# Reading an Interface One Replacement at a Time: A Helical Binder on an OmpH Family Protein

The target is an OmpH family outer membrane protein from Bacteroidota; the sequence shown may be one domain of it. Relatives in this family include periplasmic chaperones that help outer membrane proteins reach their destination.

Target sequence: MKKLSILFLSTFFLFSCNQGKTAFVDSLKLLKDYKETQDIQKKFEKKSDSLKAGFDALSQNFQKDVQDYQSKMAKMSDKVKQETEQNLVGRQQQIQQMQQVEGQRFQQESQASMDSLLSKVKKFVSQYGKDNGYDYIFGSNETQNILYGSEKNDITATILEALNKAYETKK

The binder is a 77-residue minibinder, a small protein built mostly of helices.

Starting binder sequence: SAALRRDRRRLARLQEIAQEFARTGRIDPEEAERLIAQLRESGNARIQLQTTFVAGILKMFSSSRELQRAIDRILRR

Backbone model:
Amino acid sequence: MKKLSILFLSTFFLFSCNQGKTAFVDSLKLLKDYKETQDIQKKFEKKSDSLKAGFDALSQNFQKDVQDYQSKMAKMSDKVKQETEQNLVGRQQQIQQMQQVEGQRFQQESQASMDSLLSKVKKFVSQYGKDNGYDYIFGSNETQNILYGSEKNDITATILEALNKAYETKK
Amino acid sequence: SAALRRDRRRLARLQEIAQEFARTGRIDPEEAERLIAQLRESGNARIQLQTTFVAGILKMFSSSRELQRAIDRILRR
Repeated sequence: MKKLSILFLSTFFLFSCNQGKTAFVDSLKLLKDYKETQDIQKKFEKKSDSLKAGFDALSQNFQKDVQDYQSKMAKMSDKVKQETEQNLVGRQQQIQQMQQVEGQRFQQESQASMDSLLSKVKKFVSQYGKDNGYDYIFGSNETQNILYGSEKNDITATILEALNKAYETKK
Repeated sequence: SAALRRDRRRLARLQEIAQEFARTGRIDPEEAERLIAQLRESGNARIQLQTTFVAGILKMFSSSRELQRAIDRILRR
């Protein structure tokens, strides 16, 4: 009985050494260096530049019509002046309404892209953890939620390479 | 860190400006431009991406003051 108890205890210690695989990632570095993050930024910069150019053209045309009216108003009847001014005010209001509509649409589209991006990264890291036998993969943030992590447990570069490869393959 | 809390407060204010614009069509582009300039110095990639989105909205107002000044000249406001 004593010899059997000693063998059972030795076997138990061997199994304990192989449990509990953990790692961590620098979530901010991952997001920064992920290619989809960079492509989303470029997409919305290009879209906003296009919208700005369209509104600048509308503004320039409107200002020309205001200047044309100012050059001619001394020869206009009071009725024609009132009608012209009402038309110009209405056009300025229409441009403002278009800016509001496009601004709301841009905000909704950009927020949806951010939410999709963050969800994709989270799902990818979760699946990576499952596929590679991790019990936990912790995401660090700027709140100092990880006070110490050894270099061998930092898998940020490995996850980033796999994440970018998956993105570029489907792109 | 103190820098992260400052940048979060600035981003929250910039987002409030964008929400007020979406609700009312009115914006103070000078305050928004100042906040964007400050937030471009952030080391936080999430804050920088959100700043890019709001900066995109702000670009639509680059001509808004010129439109209002043109109307004010006609109406002598």

The site on the target is almost entirely helical. It draws on two stretches of sequence, Ser27 to Gln70 and Glu85 to Leu118, with the loop residues Asn141 and Glu142 at one edge. Nonpolar side chains such as Ile40, Phe44, Leu51, Phe62, Val66, Phe106 and Met114 are interspersed with charged ones such as Lys32, Asp49, Lys52 and Glu85. A binder therefore has to satisfy greasy patches and charged neighbors at once.

The binder meets this site mainly through its helix 3, which starts near Ala45 and runs almost to the end of the chain. Phe53, Met60, Leu67, Ile71 and Ile74 supply nonpolar contacts, while Lys59 pairs with the target's Asp49. Helix 1 adds a few contacts at the side.

Structures and binding changes alike are computed, not measured: a model predicts each interface and judges it. Each variant below is compared with the best design so far.

## Phe53→Gln with Ser63→Tyr

Both replacements are in helix 3. Phe53 packs against the target's Ile40, Phe44, Ser110 and Met114, a mostly nonpolar pocket. Ser63 only comes near Phe55, Asp56, Ser59 and Gln99.

Predicted binding is greatly reduced, so the starting design remains the reference. Gln53 gains a hydrogen bond to Ser110 and still touches Met114, but it loses Ile40 and Phe44. Tyr63 now packs on Asp56 and Ser59. A likely contributor is the polar amide of Gln in nonpolar surroundings, though the paired change at 63 means the blame can't be assigned with certainty.

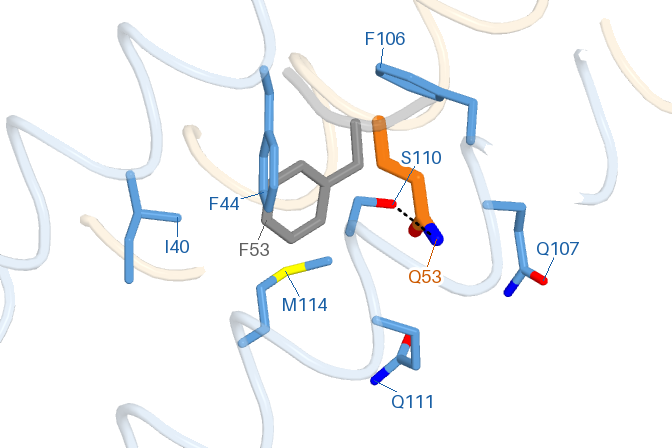
Close-up of Phe53→Gln, with the old side chain in gray, the new one in orange, and target residues including Ile40, Phe44, Ser110 and Met114 in blue. These views use one predicted model apiece and draw its polar contacts as dashes; the description keeps to bonds found in a majority of the models.

## Arg8→Tyr with Gln50→Arg

Arg8, in helix 1, merely approaches the target's Thr143. Gln50, in helix 3, packs on Met114.

This variant is far less likely to bind, by the model, and is set aside. The binder is no longer placed with confidence, so there are no new contacts to interpret. Arg50 would bring a positive charge and a longer side chain close to Met114, which may be unwelcome, but Tyr8 could equally be involved.

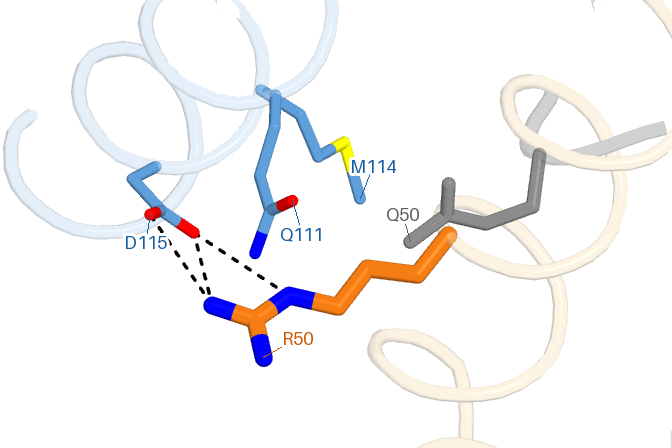
Close-up of Gln50→Arg, with target residues Gln111, Met114 and Asp115.

## Phe61→Ser with Leu67→Tyr

Phe61 rests on the target's Gln99. Further along helix 3, Leu67 packs on Ser59, Phe62 and Ile95.

Predicted binding is essentially unchanged, and the best design so far stays in place. Ser61 has little left to offer Gln99. Tyr67 keeps all three of Leu67's neighbors, adds Leu58 and Gln92, and its side chain hydrogen-bonds to the backbone of Phe55 and Ser59. Tyr combines an aromatic ring with a polar hydroxyl, which may be why it fits here; its gains could be offsetting the smaller Ser61, but the pair can't be separated.

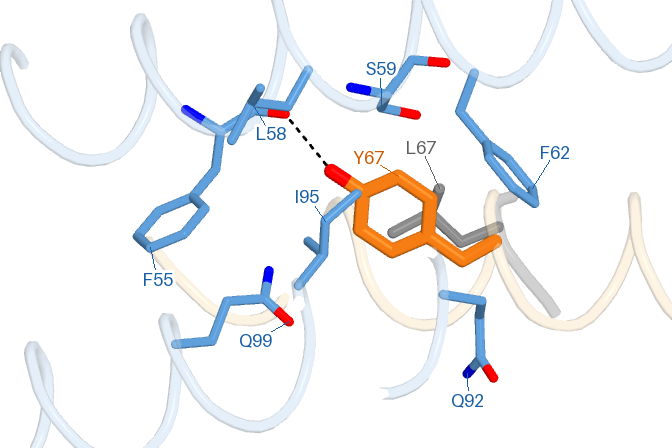
Close-up of Leu67→Tyr, with target residues including Phe55, Ser59, Phe62, Gln92 and Ile95.

## Ala22→Arg with Phe53→Met

Ala22, in helix 1, makes a backbone hydrogen bond to the target's Gln100 and packs on Gln104. Phe53 again starts from its pocket of Ile40, Phe44, Ser110 and Met114.

The model sees no real difference, and neither replacement is carried forward. Arg22 keeps the backbone hydrogen bond and adds one from its side chain to Gln107. Met53 holds Ser110 and Met114 but gives up Ile40 and Phe44. Met is flexible and nonpolar, so it plausibly remains compatible with this pocket despite touching less of it.

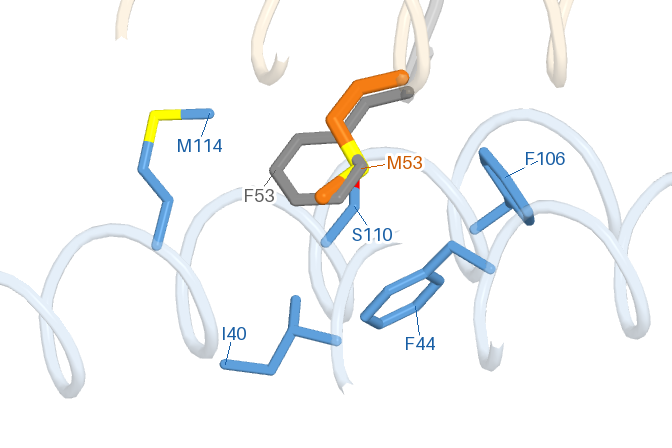
Close-up of Phe53→Met, with target residues including Ile40, Phe44, Ser110 and Met114.

## Leu4→Arg with Phe53→Tyr

Leu4, near the start of helix 1, packs on the target's Glu142. Phe53 is replaced by its closest aromatic relative, which differs by one hydroxyl group.

A large loss of affinity is expected, and the best design so far is kept. The model can't settle the binder on the site, so the contacts give no account of the failure. The added hydroxyl at 53 would bring polarity to a largely nonpolar pocket, one possible reason; Arg4 might matter too, even though its charge is opposite to that of Glu142.

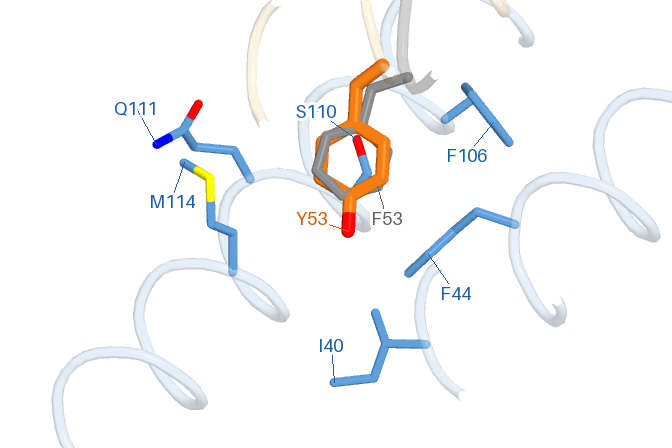
Close-up of Phe53→Tyr, with target residues including Ile40, Phe44, Ser110 and Met114.

## Phe53→Trp

Here position 53 changes alone. Phe53 still packs on Ile40, Phe44, Ser110 and Met114 of the target, and Trp offers a larger aromatic surface.

Predicted binding is reduced, plainly though not drastically, and Phe53 stays. Trp53 retains Phe44, Ser110 and Met114 but loses Ile40. Nearby, Leu49 gains Leu31 and Thr37, while Lys59 loses its hydrogen bond to Ser48. The extra bulk of Trp probably fits less comfortably than Phe.

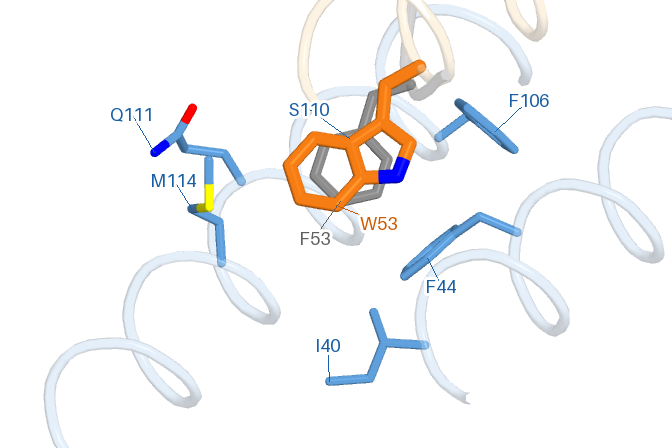
Close-up of Phe53→Trp, with target residues including Ile40, Phe44, Ser110 and Met114.

## Arg8→Ala with Phe61→Leu

Arg8 sits in helix 1 and only skirts the target's Thr143. Phe61, in helix 3, packs on Gln99.

Predicted binding is improved, and both replacements are carried forward into a new best design. Ala8 has no lasting contact with the target, while Leu61 still packs on Gln99. Elsewhere, Lys59 loses its contacts with Ser48, and Met60 loses a backbone hydrogen bond to Gln99. The listed contacts therefore don't explain the gain, nor do they show which replacement deserves the credit.

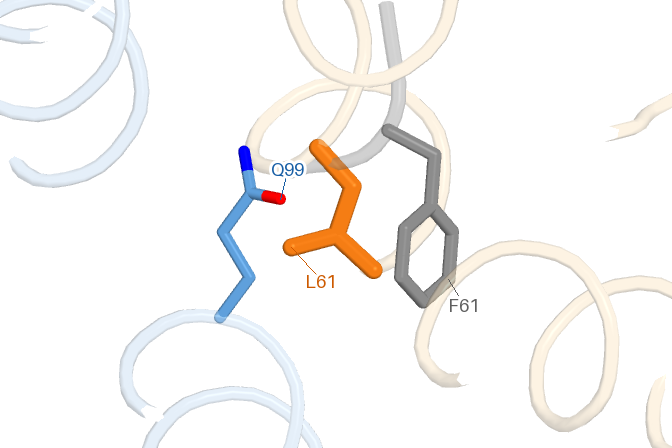
Close-up of Phe61→Leu, with target residue Gln99.

## Arg23→Asp with Ile74→Val

The best design so far now carries Ala8 and Leu61. In it, Arg23 of helix 1 makes a backbone hydrogen bond to the target's Gln96, and Ile74, near the end of helix 3, packs on Val66, Tyr69 and Glu85.

Predicted binding is unchanged, so Arg23 and Ile74 remain. Asp23 loses the hydrogen bond and only approaches Gln100. Val74 keeps its three neighbors and also reaches Leu88. Val is slightly smaller than Ile but just as nonpolar, which is consistent with the preserved packing.

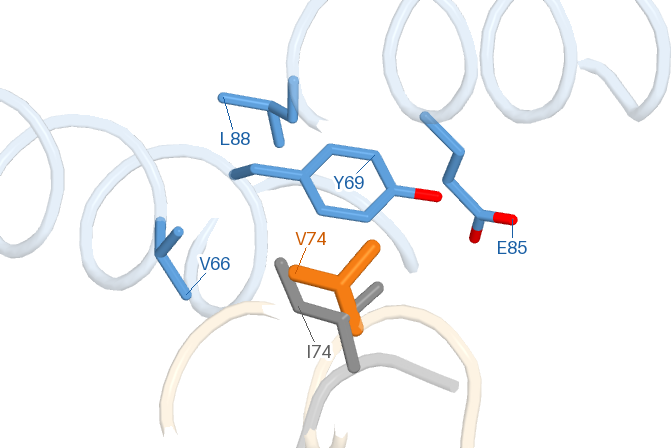
Close-up of Ile74→Val, with target residues Val66, Tyr69, Glu85 and Leu88.

## Met60→Glu with Leu67→Lys

Both positions lie in helix 3. Met60 packs on the target's Ser48, Leu51, Glu102, Gly103 and Phe106, and Leu67 packs on Ser59, Phe62 and Ile95.

This variant is expected to reduce affinity severely, and it is dropped. No dependable placement of the binder survives. The likely problem is charge placed where nonpolar side chains had been packing, with Glu60 also facing the like-charged Glu102. Which of the two does more harm remains open.

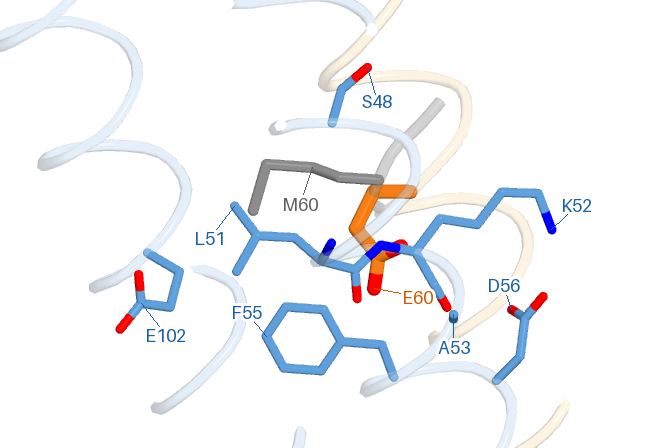
Close-up of Met60→Glu, laid onto the earlier design's pose, with target residues including Ser48, Leu51 and Glu102.

## Ser63→Gly

Ser63, in helix 3, packs on the target's Asp56. This replacement removes its small side chain altogether.

By the model, the variant is far less likely to bind, and Ser63 is retained. The confident placement is lost as well. Since Ser63 makes only one modest contact, a plausible cause lies within the binder: glycine makes helices more flexible, and this helix carries most of the interface.

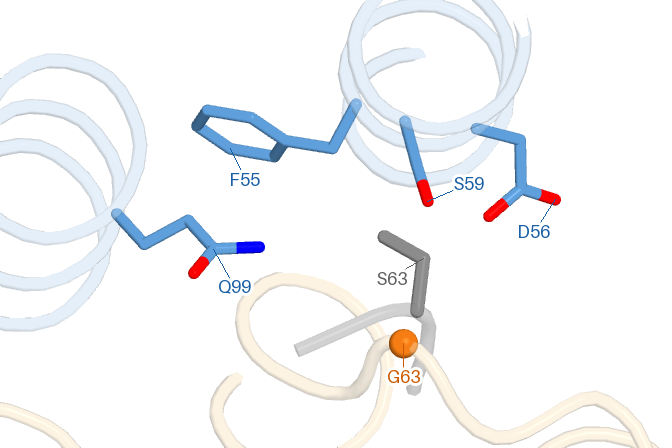
Close-up of Ser63→Gly, laid onto the earlier design's pose, with target residues Phe55, Asp56, Ser59 and Gln99.

## Arg77→Lys

Arg77 is the binder's last residue, in a loop just past helix 3. It hydrogen-bonds to the target's Tyr69 and forms a salt bridge with Glu85. Lys keeps the positive charge.

Even so, predicted binding falls sharply, and the best design so far is unaltered. Lys77 makes no lasting contact. Changes also appear far from the replacement: Ala45 trades Lys32 for Leu28, Arg46 gains Leu118, Met60 loses Phe106, and Ser62 loses its hydrogen bond to Lys52. The contacts show a shifted interface but not why so mild a change would cause it.

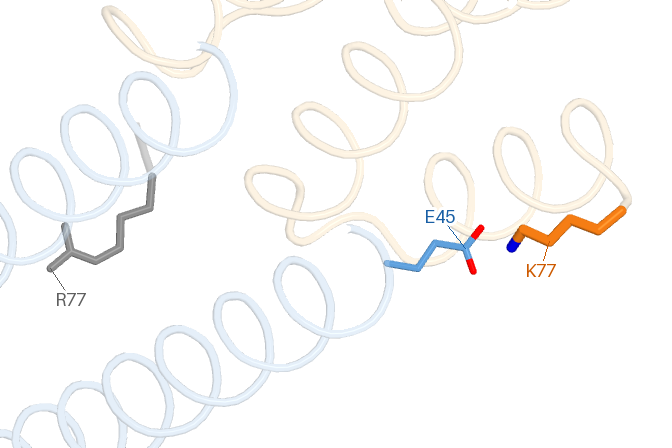
Close-up of Arg77→Lys, with the old binder laid onto the new pose and target residue Glu45 drawn.

## Arg77→Asn

The same Arg77 is replaced again, with its links to the target's Tyr69 and Glu85 as the starting point. Asn is shorter and uncharged.

This time predicted binding holds level, which isn't enough to displace Arg77. Asn77 also makes no lasting contact with the target. Losing the links to Tyr69 and Glu85 therefore can't by itself account for the steep drop with Lys, and the contacts leave the difference between the two variants unexplained.

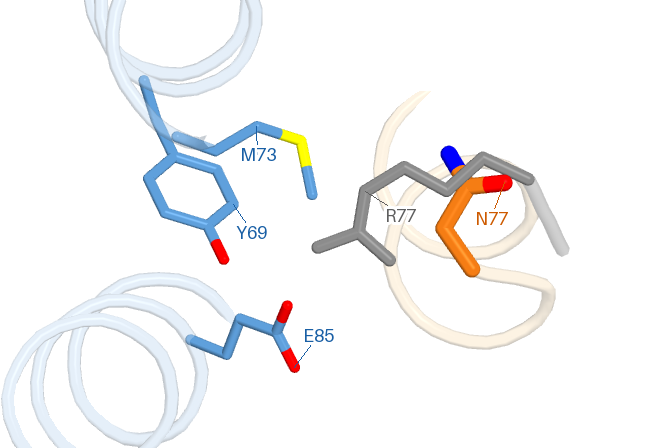
Close-up of Arg77→Asn, with target residues Tyr69, Met73 and Glu85.

## Leu75→Met

Leu75, near the end of helix 3, packs on the target's Val89.

The model rates this variant on a par with the best design so far, which continues unchanged. Met75 only grazes Val89. Both side chains are nonpolar, and the original contact is a single one at the edge of the interface, so there may be little to gain or lose.

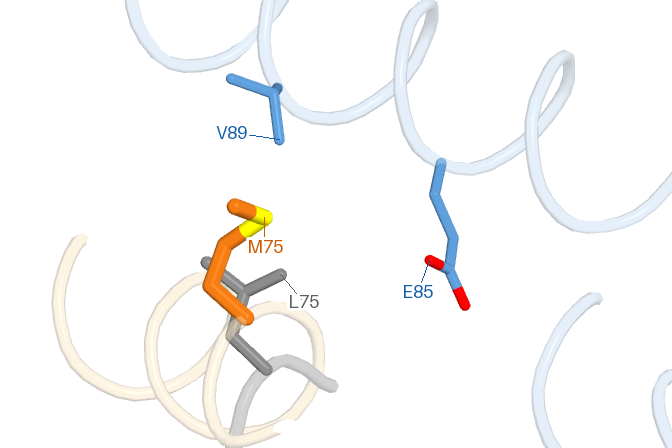
Close-up of Leu75→Met, with target residues Glu85 and Val89.

## Leu4→Ile

Leu4, in helix 1, packs on the target's Glu142. Ile has the same size and greasiness in a different, branched shape.

No meaningful change in affinity is expected, and Leu4 stays. Ile4 keeps Glu142 and adds Thr143, while Ser63 picks up a hydrogen bond to Gln99. The similar nonpolar character of the two side chains fits the level outcome.

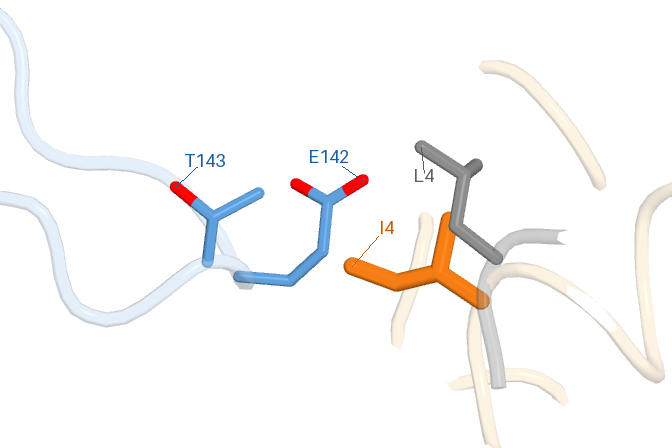
Close-up of Leu4→Ile, with target residues Glu142 and Thr143.

## Ala22→His

In the best design so far, Ala22 of helix 1 sits close to the target's Gln96 and Gln100 without firmly packing on either. His adds a polar aromatic ring.

Predicted binding is again unchanged, and Ala22 is kept. His22 packs on Gln100. Other contacts rearrange in both directions: Thr52 gains a hydrogen bond to Gln41, for example, while Asn44 loses one to Glu142 and Ser64 loses one to Gln99. A polar ring beside a polar Gln seems acceptable, without evident benefit.

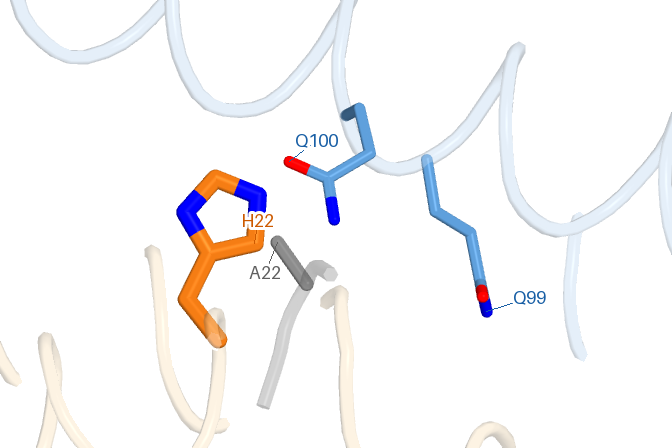
Close-up of Ala22→His, with target residues Gln99 and Gln100.

## Phe21→Leu

Phe21, in helix 1, has no lasting contact with the target in the best design so far. Leu is a smaller, nonaromatic replacement.

The variant is more likely to bind, by the model, and Leu21 joins Ala8 and Leu61 in the new best design. Leu21 doesn't touch the target either. Leu61 gains Phe55, while Met60 loses Gly103 and Ser64 loses its hydrogen bond to Gln99. Because this replacement is made alone, the predicted gain belongs to it, but the contacts don't reveal how it arises.

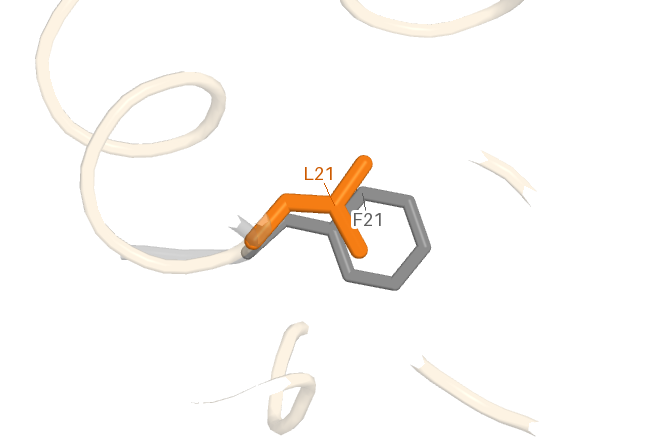
Close-up of Phe21→Leu, where no target residue is close enough to be drawn.

## The overall best design

The last variant is the overall best. It differs from the starting design by Arg8→Ala, Phe21→Leu and Phe61→Leu, and its predicted binding is far better than the start's.

Final binder sequence: SAALRRDARRLARLQEIAQELARTGRIDPEEAERLIAQLRESGNARIQLQTTFVAGILKMLSSSRELQRAIDRILRR

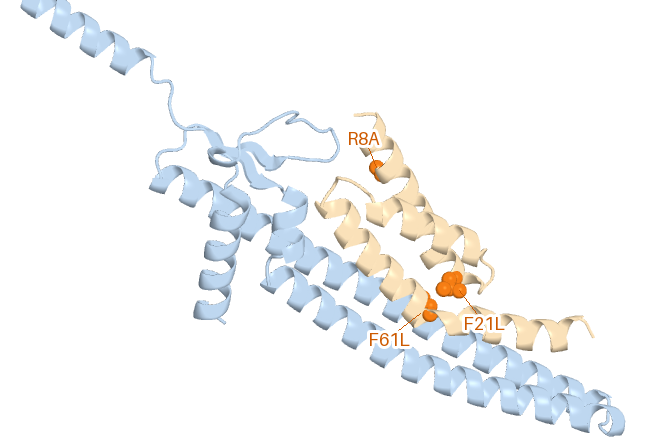
The whole final complex, with the target in pale blue, the binder in pale orange, and the side chains that differ from the start as orange spheres.

## What this target wants from a binder

The predictions favor a binder whose helix 3 presents a continuous nonpolar face. At its center, position 53 sits against Ile40, Phe44, Ser110 and Met114. Phe is the best choice seen there; Met is tolerated alongside Arg22, Trp is worse on its own, and the variants containing Gln or Tyr fare much worse, though each has a partner change.

Along the same helix, Met60 meets Leu51 and Phe106, and Leu67 meets Phe62 and Ile95. Nonpolar side chains suit these places, and Tyr is tolerated at 67 alongside Ser61. Introducing Glu60 and Lys67 together is best avoided. Toward the helix end, positions 74 and 75 accept modest changes among nonpolar residues. Position 63 favors Ser over Gly.

Charge seems useful where it has a partner. In the final model Arg46 pairs with Asp115 and Lys59 with Asp49, but neither binder residue is varied, so their importance is untested. At position 77, Asn is tolerated and Lys is not, for reasons the contacts don't show.

Helix 1 is more permissive at position 22, which accepts His alone and Arg alongside Met53. Position 4 accepts Ile, while Arg4 appears only in a failed pair. Leu21 helps without touching the target, and Ala8 and Leu61 help as a pair, a reminder that a better predicted interface need not come from more contacts.